Shaping a minibinder against the toxin CcdB

A protein surface that mixes exposed backbone, nonpolar side chains and charged groups poses a problem of matching. A partner must displace water from the greasy parts, satisfy any polar groups it buries, and fit the space available. Here that surface belongs to the toxin CcdB from Rhodobacterales, and the partner is an 89-residue minibinder. All structures and binding effects described here come from computation, not experiment.

Target sequence: MARFSLHDLPGGGRVVNLQSDFLDWADTRVVAPLVPVEQGPPPAKHLNPMITLDDGQFVLIVQSMAAVRASALGPAVGDLSDHHDAITRAVDMVFQGF

Starting binder: GTYFGDKYRLEVLPVPFMNGGNLIVKFFIDAYDADDDGDEPLVKFPFVLIIRDDEEKIKNFDVEKAEKEQIEQNKSFIDSIVDALLASQ

Predicted starting complex, target first:
């Protein structure tokens, strides 16, 4: 699976793979939830990118990460590489604070 | 703190620190299978709360209240990840 791959979880919910392709040999991936805008908190500037998909508008909650086995994610259903700069900025905000 | 549910329990360690004018709180959250008495968590959630440039909010910050709010706000995500991990076994 590639960085910024989009996955639908079996019980509901949607996540985005944040892990660098440099680590594609690892058994785990770091993911964050992609939540419909009406269900999430108010998006914080530069921390929570707004992402429009075919089935609605979503907010990426970068500060709510999980490290999961890659096998638990299943096959990718999409790719958010077009949002590379916004997602990377949000990840930097989490780890650098600016 | 420790939080119990039907399928899992959470053990949470909040670690607050200042960076510039921002309060950053890392919540190290380990989820354990309720039915497994092993000592390895199913999954780890390194959640982060950032309070930017707000002296009043930082001064009045209540870490125990914030911890409970983090769990409540992220309950659907936590449940979804745990369900996916249990289904993948």
């Amino acid at each position: 699976m590639a960085r910024f791959s989009l996955h639908d979880l079996p019980g509901g919910g949607r996540v985005v793979n944040l892990q660098s392709d440099f680590l594609d040999w690892a058994d785990t991936r770091v993911v964050a939830p992609l939540v419909p805008v009406e269900q999430g908190p108010p998006p914080a500037k530069h921390l929570n990118p707004m992402i429009t998909l075919d089935d609605g508008q979503f907010v990426l909650i970068v500060q709510s990460m999980a490290a999961v086995r890659a096998s638990a994610l299943g096959p990718a259903v999409g790719d958010l590489s077009d949002h590379h700069d916004a997602i990377t900025r949000a990840v930097d905000m989490v780890f650098q604070g600016f | 703190g420790t939080y119990f549910g039907d399928k899992y329990r959470l053990e949470v360690l909040p670690v607050p620190f200042m960076n510039g004018g921002n309060l950053i709180v890392k919540f190290f959250i380990d989820a354990y299978d309720a039915d497994d008495d092993g000592d390895e968590p199913l999954v780890k959630f390194p959640f982060v709360l950032i309070i930017r440039d707000d002296e009043e909010k930082i001064k009045n910050f209540d870490v125990e209240k914030a911890e409970k709010e983090q769990i409540e706000q992220n309950k659907s995500f936590i449940d979804s990840i745990v369900d996916a991990l249990l289904a993948s076994q």

In the starting model, the binder's fourth strand pairs with the target backbone from Q63 to A67. The binder's second helix lies across the same segment and reaches target L9, P10, R69 and A72. This design is the initial running best, and each round makes one mutation in the running best of the moment.

Round 1 tests F45Y, and its predicted affinity class is severely compromised. Binder F45, in the fourth strand, rests against target A66. The tyrosine variant cannot be placed reliably on the target, so its contacts are unknown, but the added hydroxyl may lack room or a hydrogen-bonding partner. Phenylalanine stays.

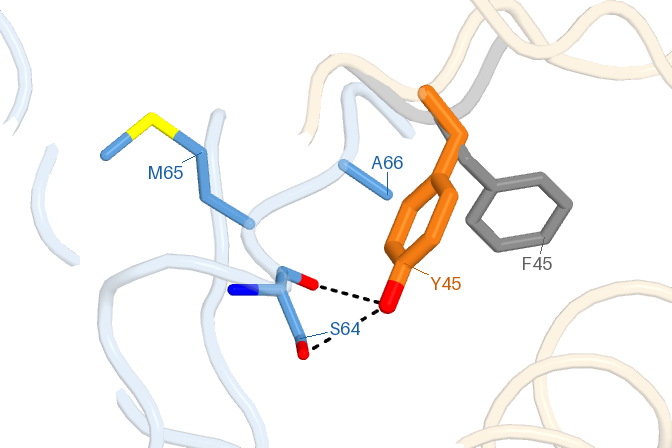
F45Y beside target S64, M65 and A66, with the old side chain gray, the new one orange and target residues blue. Here and below, any dashes link polar atoms that lie close in one sampled model; a bond that most other predictions lack is treated as absent in the text.

In round 2, A84E, compared with the running best, is predicted to reduce affinity sharply. Binder A84, in the second helix, touches target L9 and P10. No dependable bound structure emerges with glutamate, whose size and charge probably suit these nonpolar neighbours poorly. Alanine is retained.

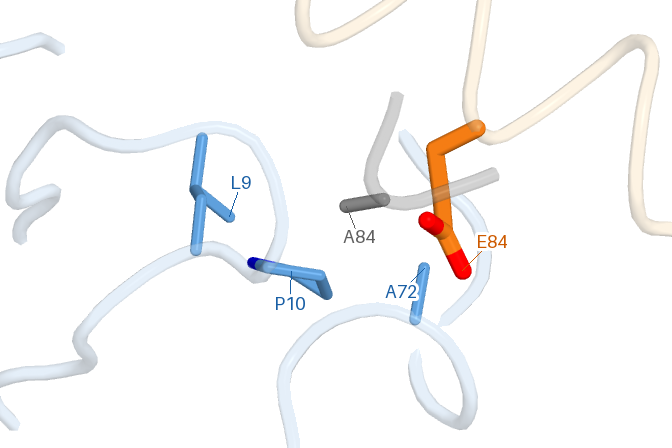
A84E with target L9, P10 and A72.

Round 3 brings I81V, in summary a predicted setback. Binder I81 reaches from the helix to target L9 and V68. The valine variant's position on the target is uncertain, though removing one carbon plausibly leaves this hydrophobic space underfilled. The starting design remains the running best.

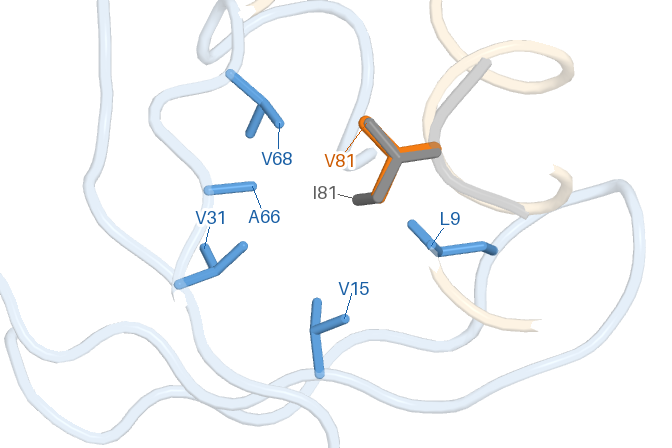
I81V among target L9, V15, V31, A66 and V68.

In round 4, L85V is predicted to render the binder far more potent at binding the target. Leucine at this helical position lies against target R69 and A72 and makes a backbone hydrogen bond to R69, whereas valine only grazes both. Elsewhere, binder V43 gains contact with target V68 and binder I81 with target A66, while binder F77 loses target V15. The shorter side chain may let the helix and its neighbours settle more favorably. L85V is carried forward.

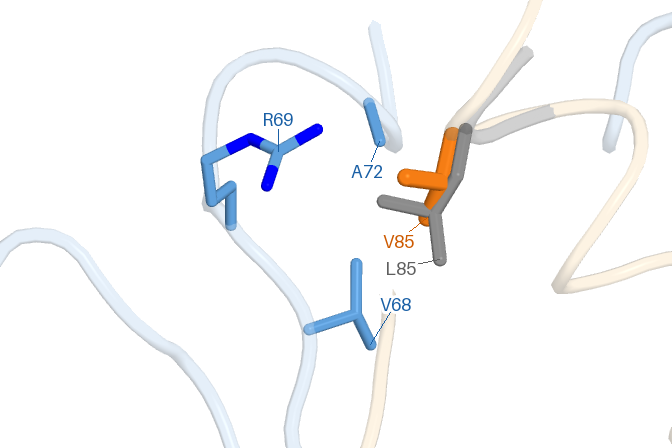
L85V near target V68, R69 and A72.

Round 5 tests V48E, whose computed affinity class is essentially unaltered. Both residues at this strand position pair with the backbone of target Q63 and touch target V94. The backbone bond needs no particular side chain, and glutamate's methylene groups may stand in for valine. Valine stays.

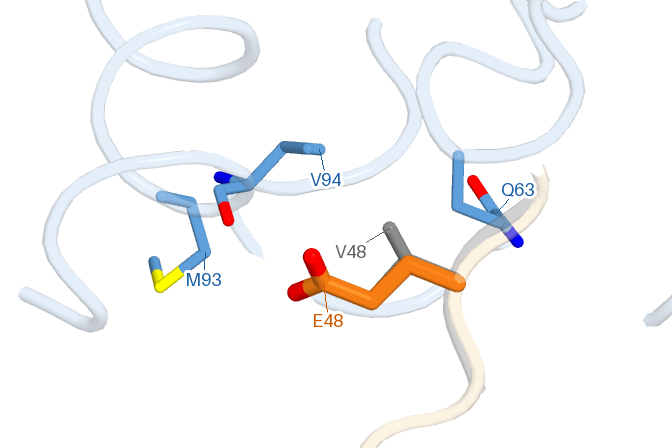
V48E with target Q63, M93 and V94.

In round 6, Q89W is predicted to reduce affinity relative to the running best. The binder's terminal glutamine, just beyond the helix, scarcely reaches target R69, while tryptophan lies against it. That added contact does not explain the loss, and the mutation is dropped.

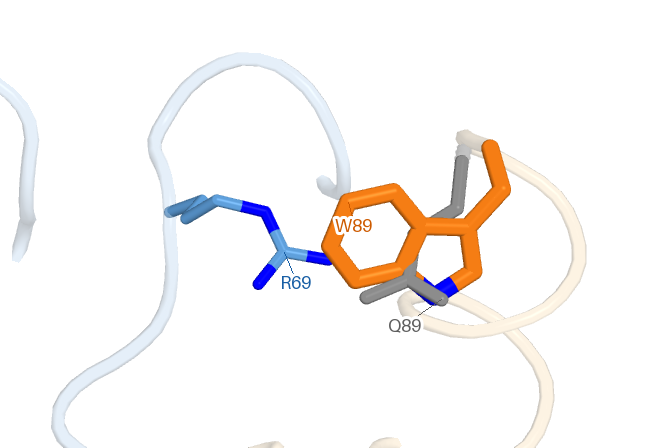
Q89W beside target R69.

The summary for V85I, in round 7, is a modelled setback. Isoleucine trades valine's light touch on target R69 and A72 for contact with target V68. Binder V43 loses that same residue, and binder F77 regains target V15. This partly reverses the shifts of round 4, suggesting that the extra bulk disturbs the arrangement valine allows. Valine is retained.

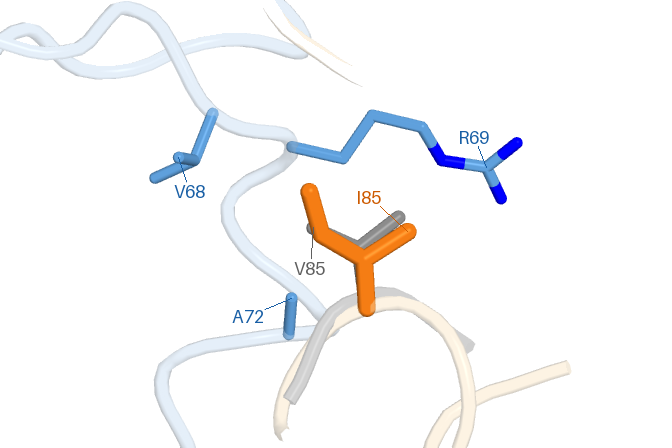
V85I with target V68, R69 and A72.

In round 8, S80L is expected to render the binder more potent at binding the target. Serine on the helix forms a hydrogen bond to the backbone of target G12. Leucine gives this up and covers target L9, G11 and G13, while binder I24 gains target G97 and binder I81 loses target L9. Glycines leave the backbone open to close approach, and burying this surface probably repays the lost bond. S80L joins L85V in the running best.

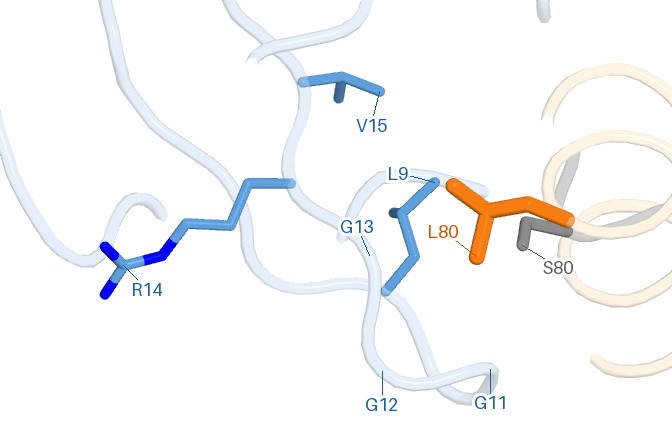
S80L beside target L9 and the stretch from G11 to V15.

Round 9 tests N19K, and the predicted affinity class is about the same. Binder N19, in the second strand, hydrogen-bonds to the backbone of target Q96. Lysine instead lies along target Q96 and F98, apparently an even exchange. Asparagine stays.

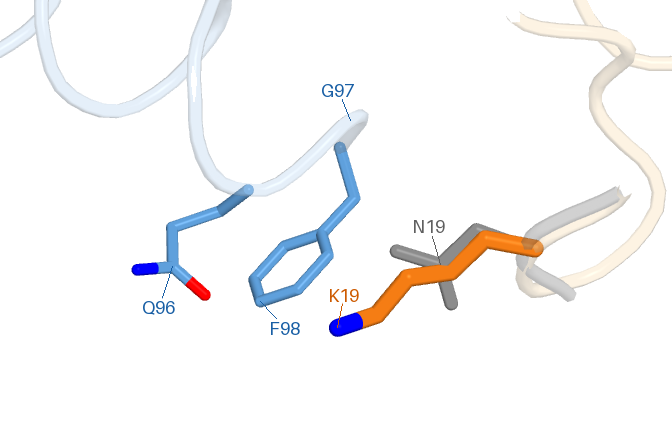
N19K near target Q96, G97 and F98.

In round 10, A84L, compared with the running best, is predicted to reduce affinity greatly. Alanine now touches target L9 alone. Leucine also reaches target P10 and A72, but binder V43 loses target V68. Since charged and nonpolar replacements both fare badly, size is the likely problem: a large residue here may prop the helix away from its preferred seat. Alanine is kept.

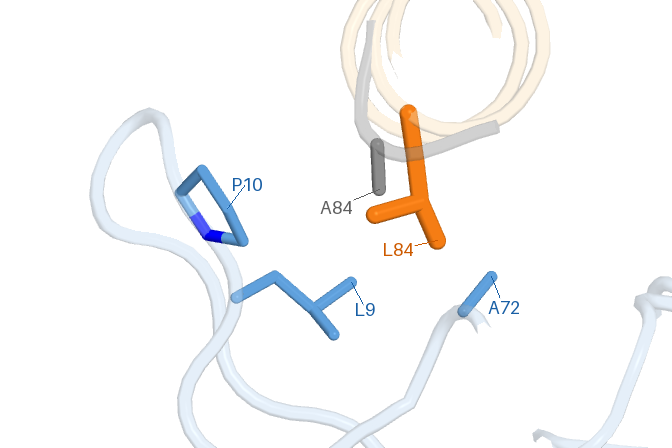
A84L with target L9, P10 and A72.

Round 11 brings P46L, in summary a predicted improvement. Proline in the fourth strand touches target M65 but has no amide hydrogen to donate. Leucine forms a backbone-to-backbone hydrogen bond with that methionine and contacts target F95, although binder V43 loses target V68. Fuller strand pairing and the new nonpolar contact may both contribute. P46L is carried forward with S80L/L85V.

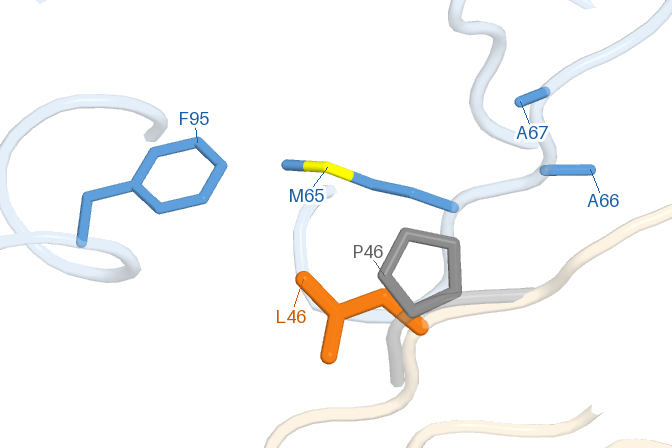
P46L among target M65, A66, A67 and F95.

In round 12, N19Y is predicted to make the binder neither more nor less potent at binding. Tyrosine exchanges the hydrogen bond to the backbone of target Q96 for contact with target F98. The aromatic contact seems worth about as much as the bond, and asparagine remains.

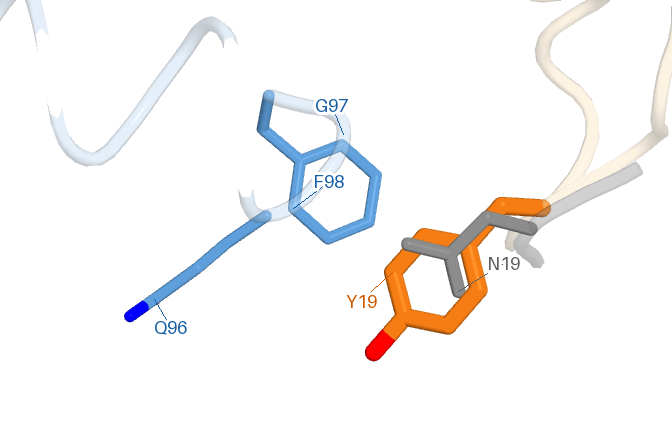
N19Y near target Q96, G97 and F98.

Round 13 returns to N19K, now alongside P46L, and the computed affinity class is again essentially unaltered. This time lysine keeps the hydrogen bond that asparagine makes to the backbone of target Q96, so one donor appears to replace another. The mutation is not adopted.

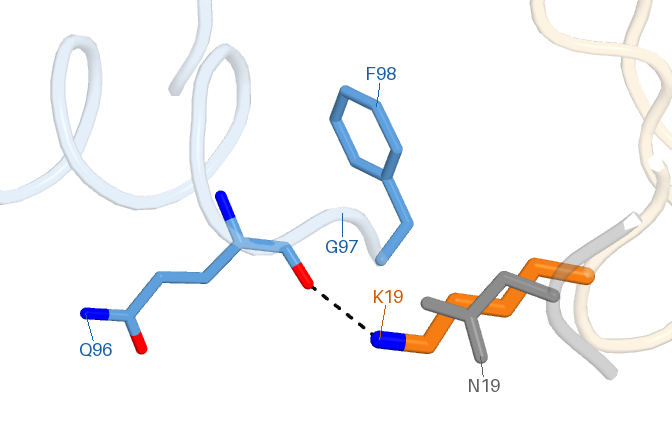
N19K with target Q96, G97 and F98.

In round 14, K44G is predicted to preserve roughly the affinity of the running best. Glycine maintains the fourth strand's backbone hydrogen bond with target A67, though binder I24 loses target G97. The position evidently works through its main chain. The running best keeps lysine.

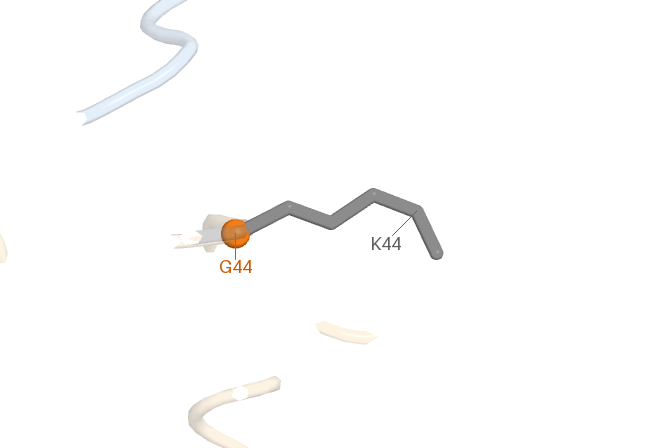
K44G, with no target residue close enough to be drawn.

The summary for F47A, in round 15, is a neutral change in modelled affinity. Binder F47 rests on target S64, while alanine only brushes target Q63. Although the ring sits in the paired strand, its contact with a small polar residue seems to add little. The running best is unchanged.

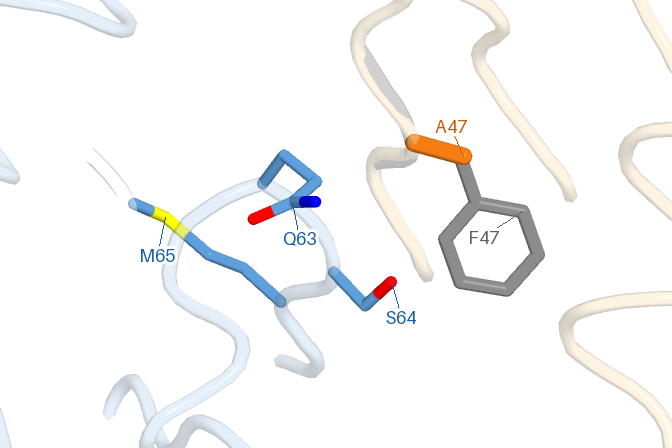
F47A beside target Q63, S64 and M65.

In round 16, V85I is expected to leave the binder about equally potent at binding. Valine lightly touches target V68, R69 and A72, and isoleucine again settles against V68. Unlike in round 7, binder V43 has no contact with that residue left to lose, which may explain why the same mutation is now tolerated. Valine stays.

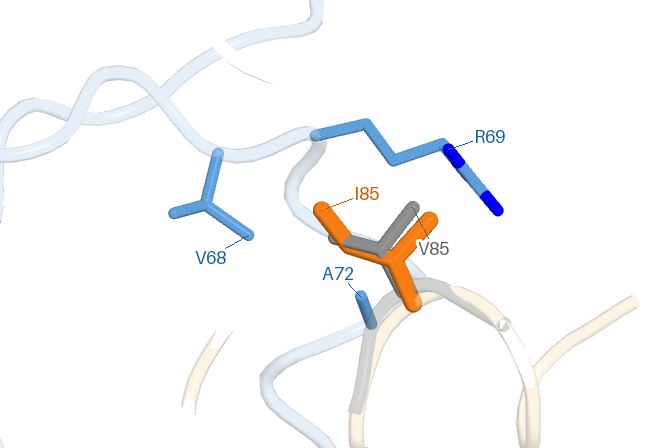
V85I near target V68, R69 and A72.

Round 17 tests F77R, and its predicted affinity class is severely compromised. Binder F77 extends from the helix across target P33, S64, M65 and A66, of which arginine keeps only P33. Binder L80 also loses target L9 and G13, and binder I24 loses target G97. New contacts from binder A84 to target P10 and binder V85 to target V68 do not compensate. A flexible, charged chain is probably a poor substitute for a flat ring on this largely nonpolar patch, and phenylalanine is retained.

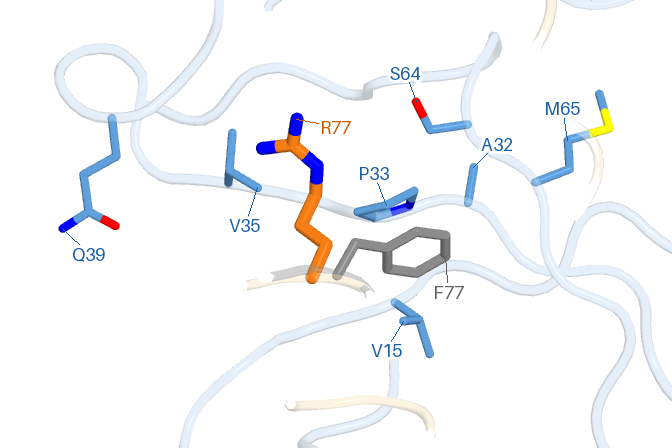
F77R among target V15, A32, P33, V35, Q39, S64 and M65.

The best design overall is P46L/S80L/L85V. It has a confidently modelled interface and is predicted to bind far better than the start.

Final binder: GTYFGDKYRLEVLPVPFMNGGNLIVKFFIDAYDADDDGDEPLVKFLFVLIIRDDEEKIKNFDVEKAEKEQIEQNKSFIDLIVDAVLASQ

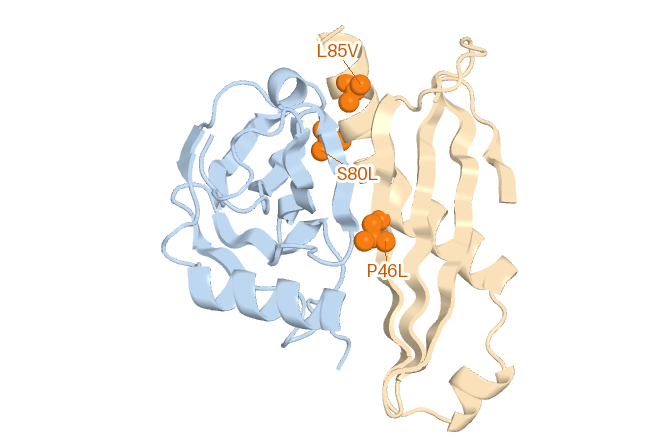
The whole final complex, with the target pale blue, the binder pale orange and the side chains that differ from the start as orange spheres.

Against this target, the predictions favor a paired strand beside a closely fitted nonpolar helix. Binder positions 44, 46 and 48 supply backbone hydrogen bonds to target A67, M65 and Q63. Position 46 does better with leucine, which offers an amide hydrogen and a nonpolar side chain, than with proline, and position 45 favors phenylalanine over tyrosine. Binder positions 19, 44, 47 and 48 tolerate the replacements tried.

On the binder's helix, the predictions favor phenylalanine at 77, leucine at 80, isoleucine at 81, a small residue such as alanine at 84, and compact valine at 85, where isoleucine is at best neutral. They argue against arginine at 77, a shorter chain at 81, bulk at 84, leucine at 85 and tryptophan at 89. Added contact alone does not ensure higher predicted affinity, and each nonpolar side chain appears to need a size that suits its place.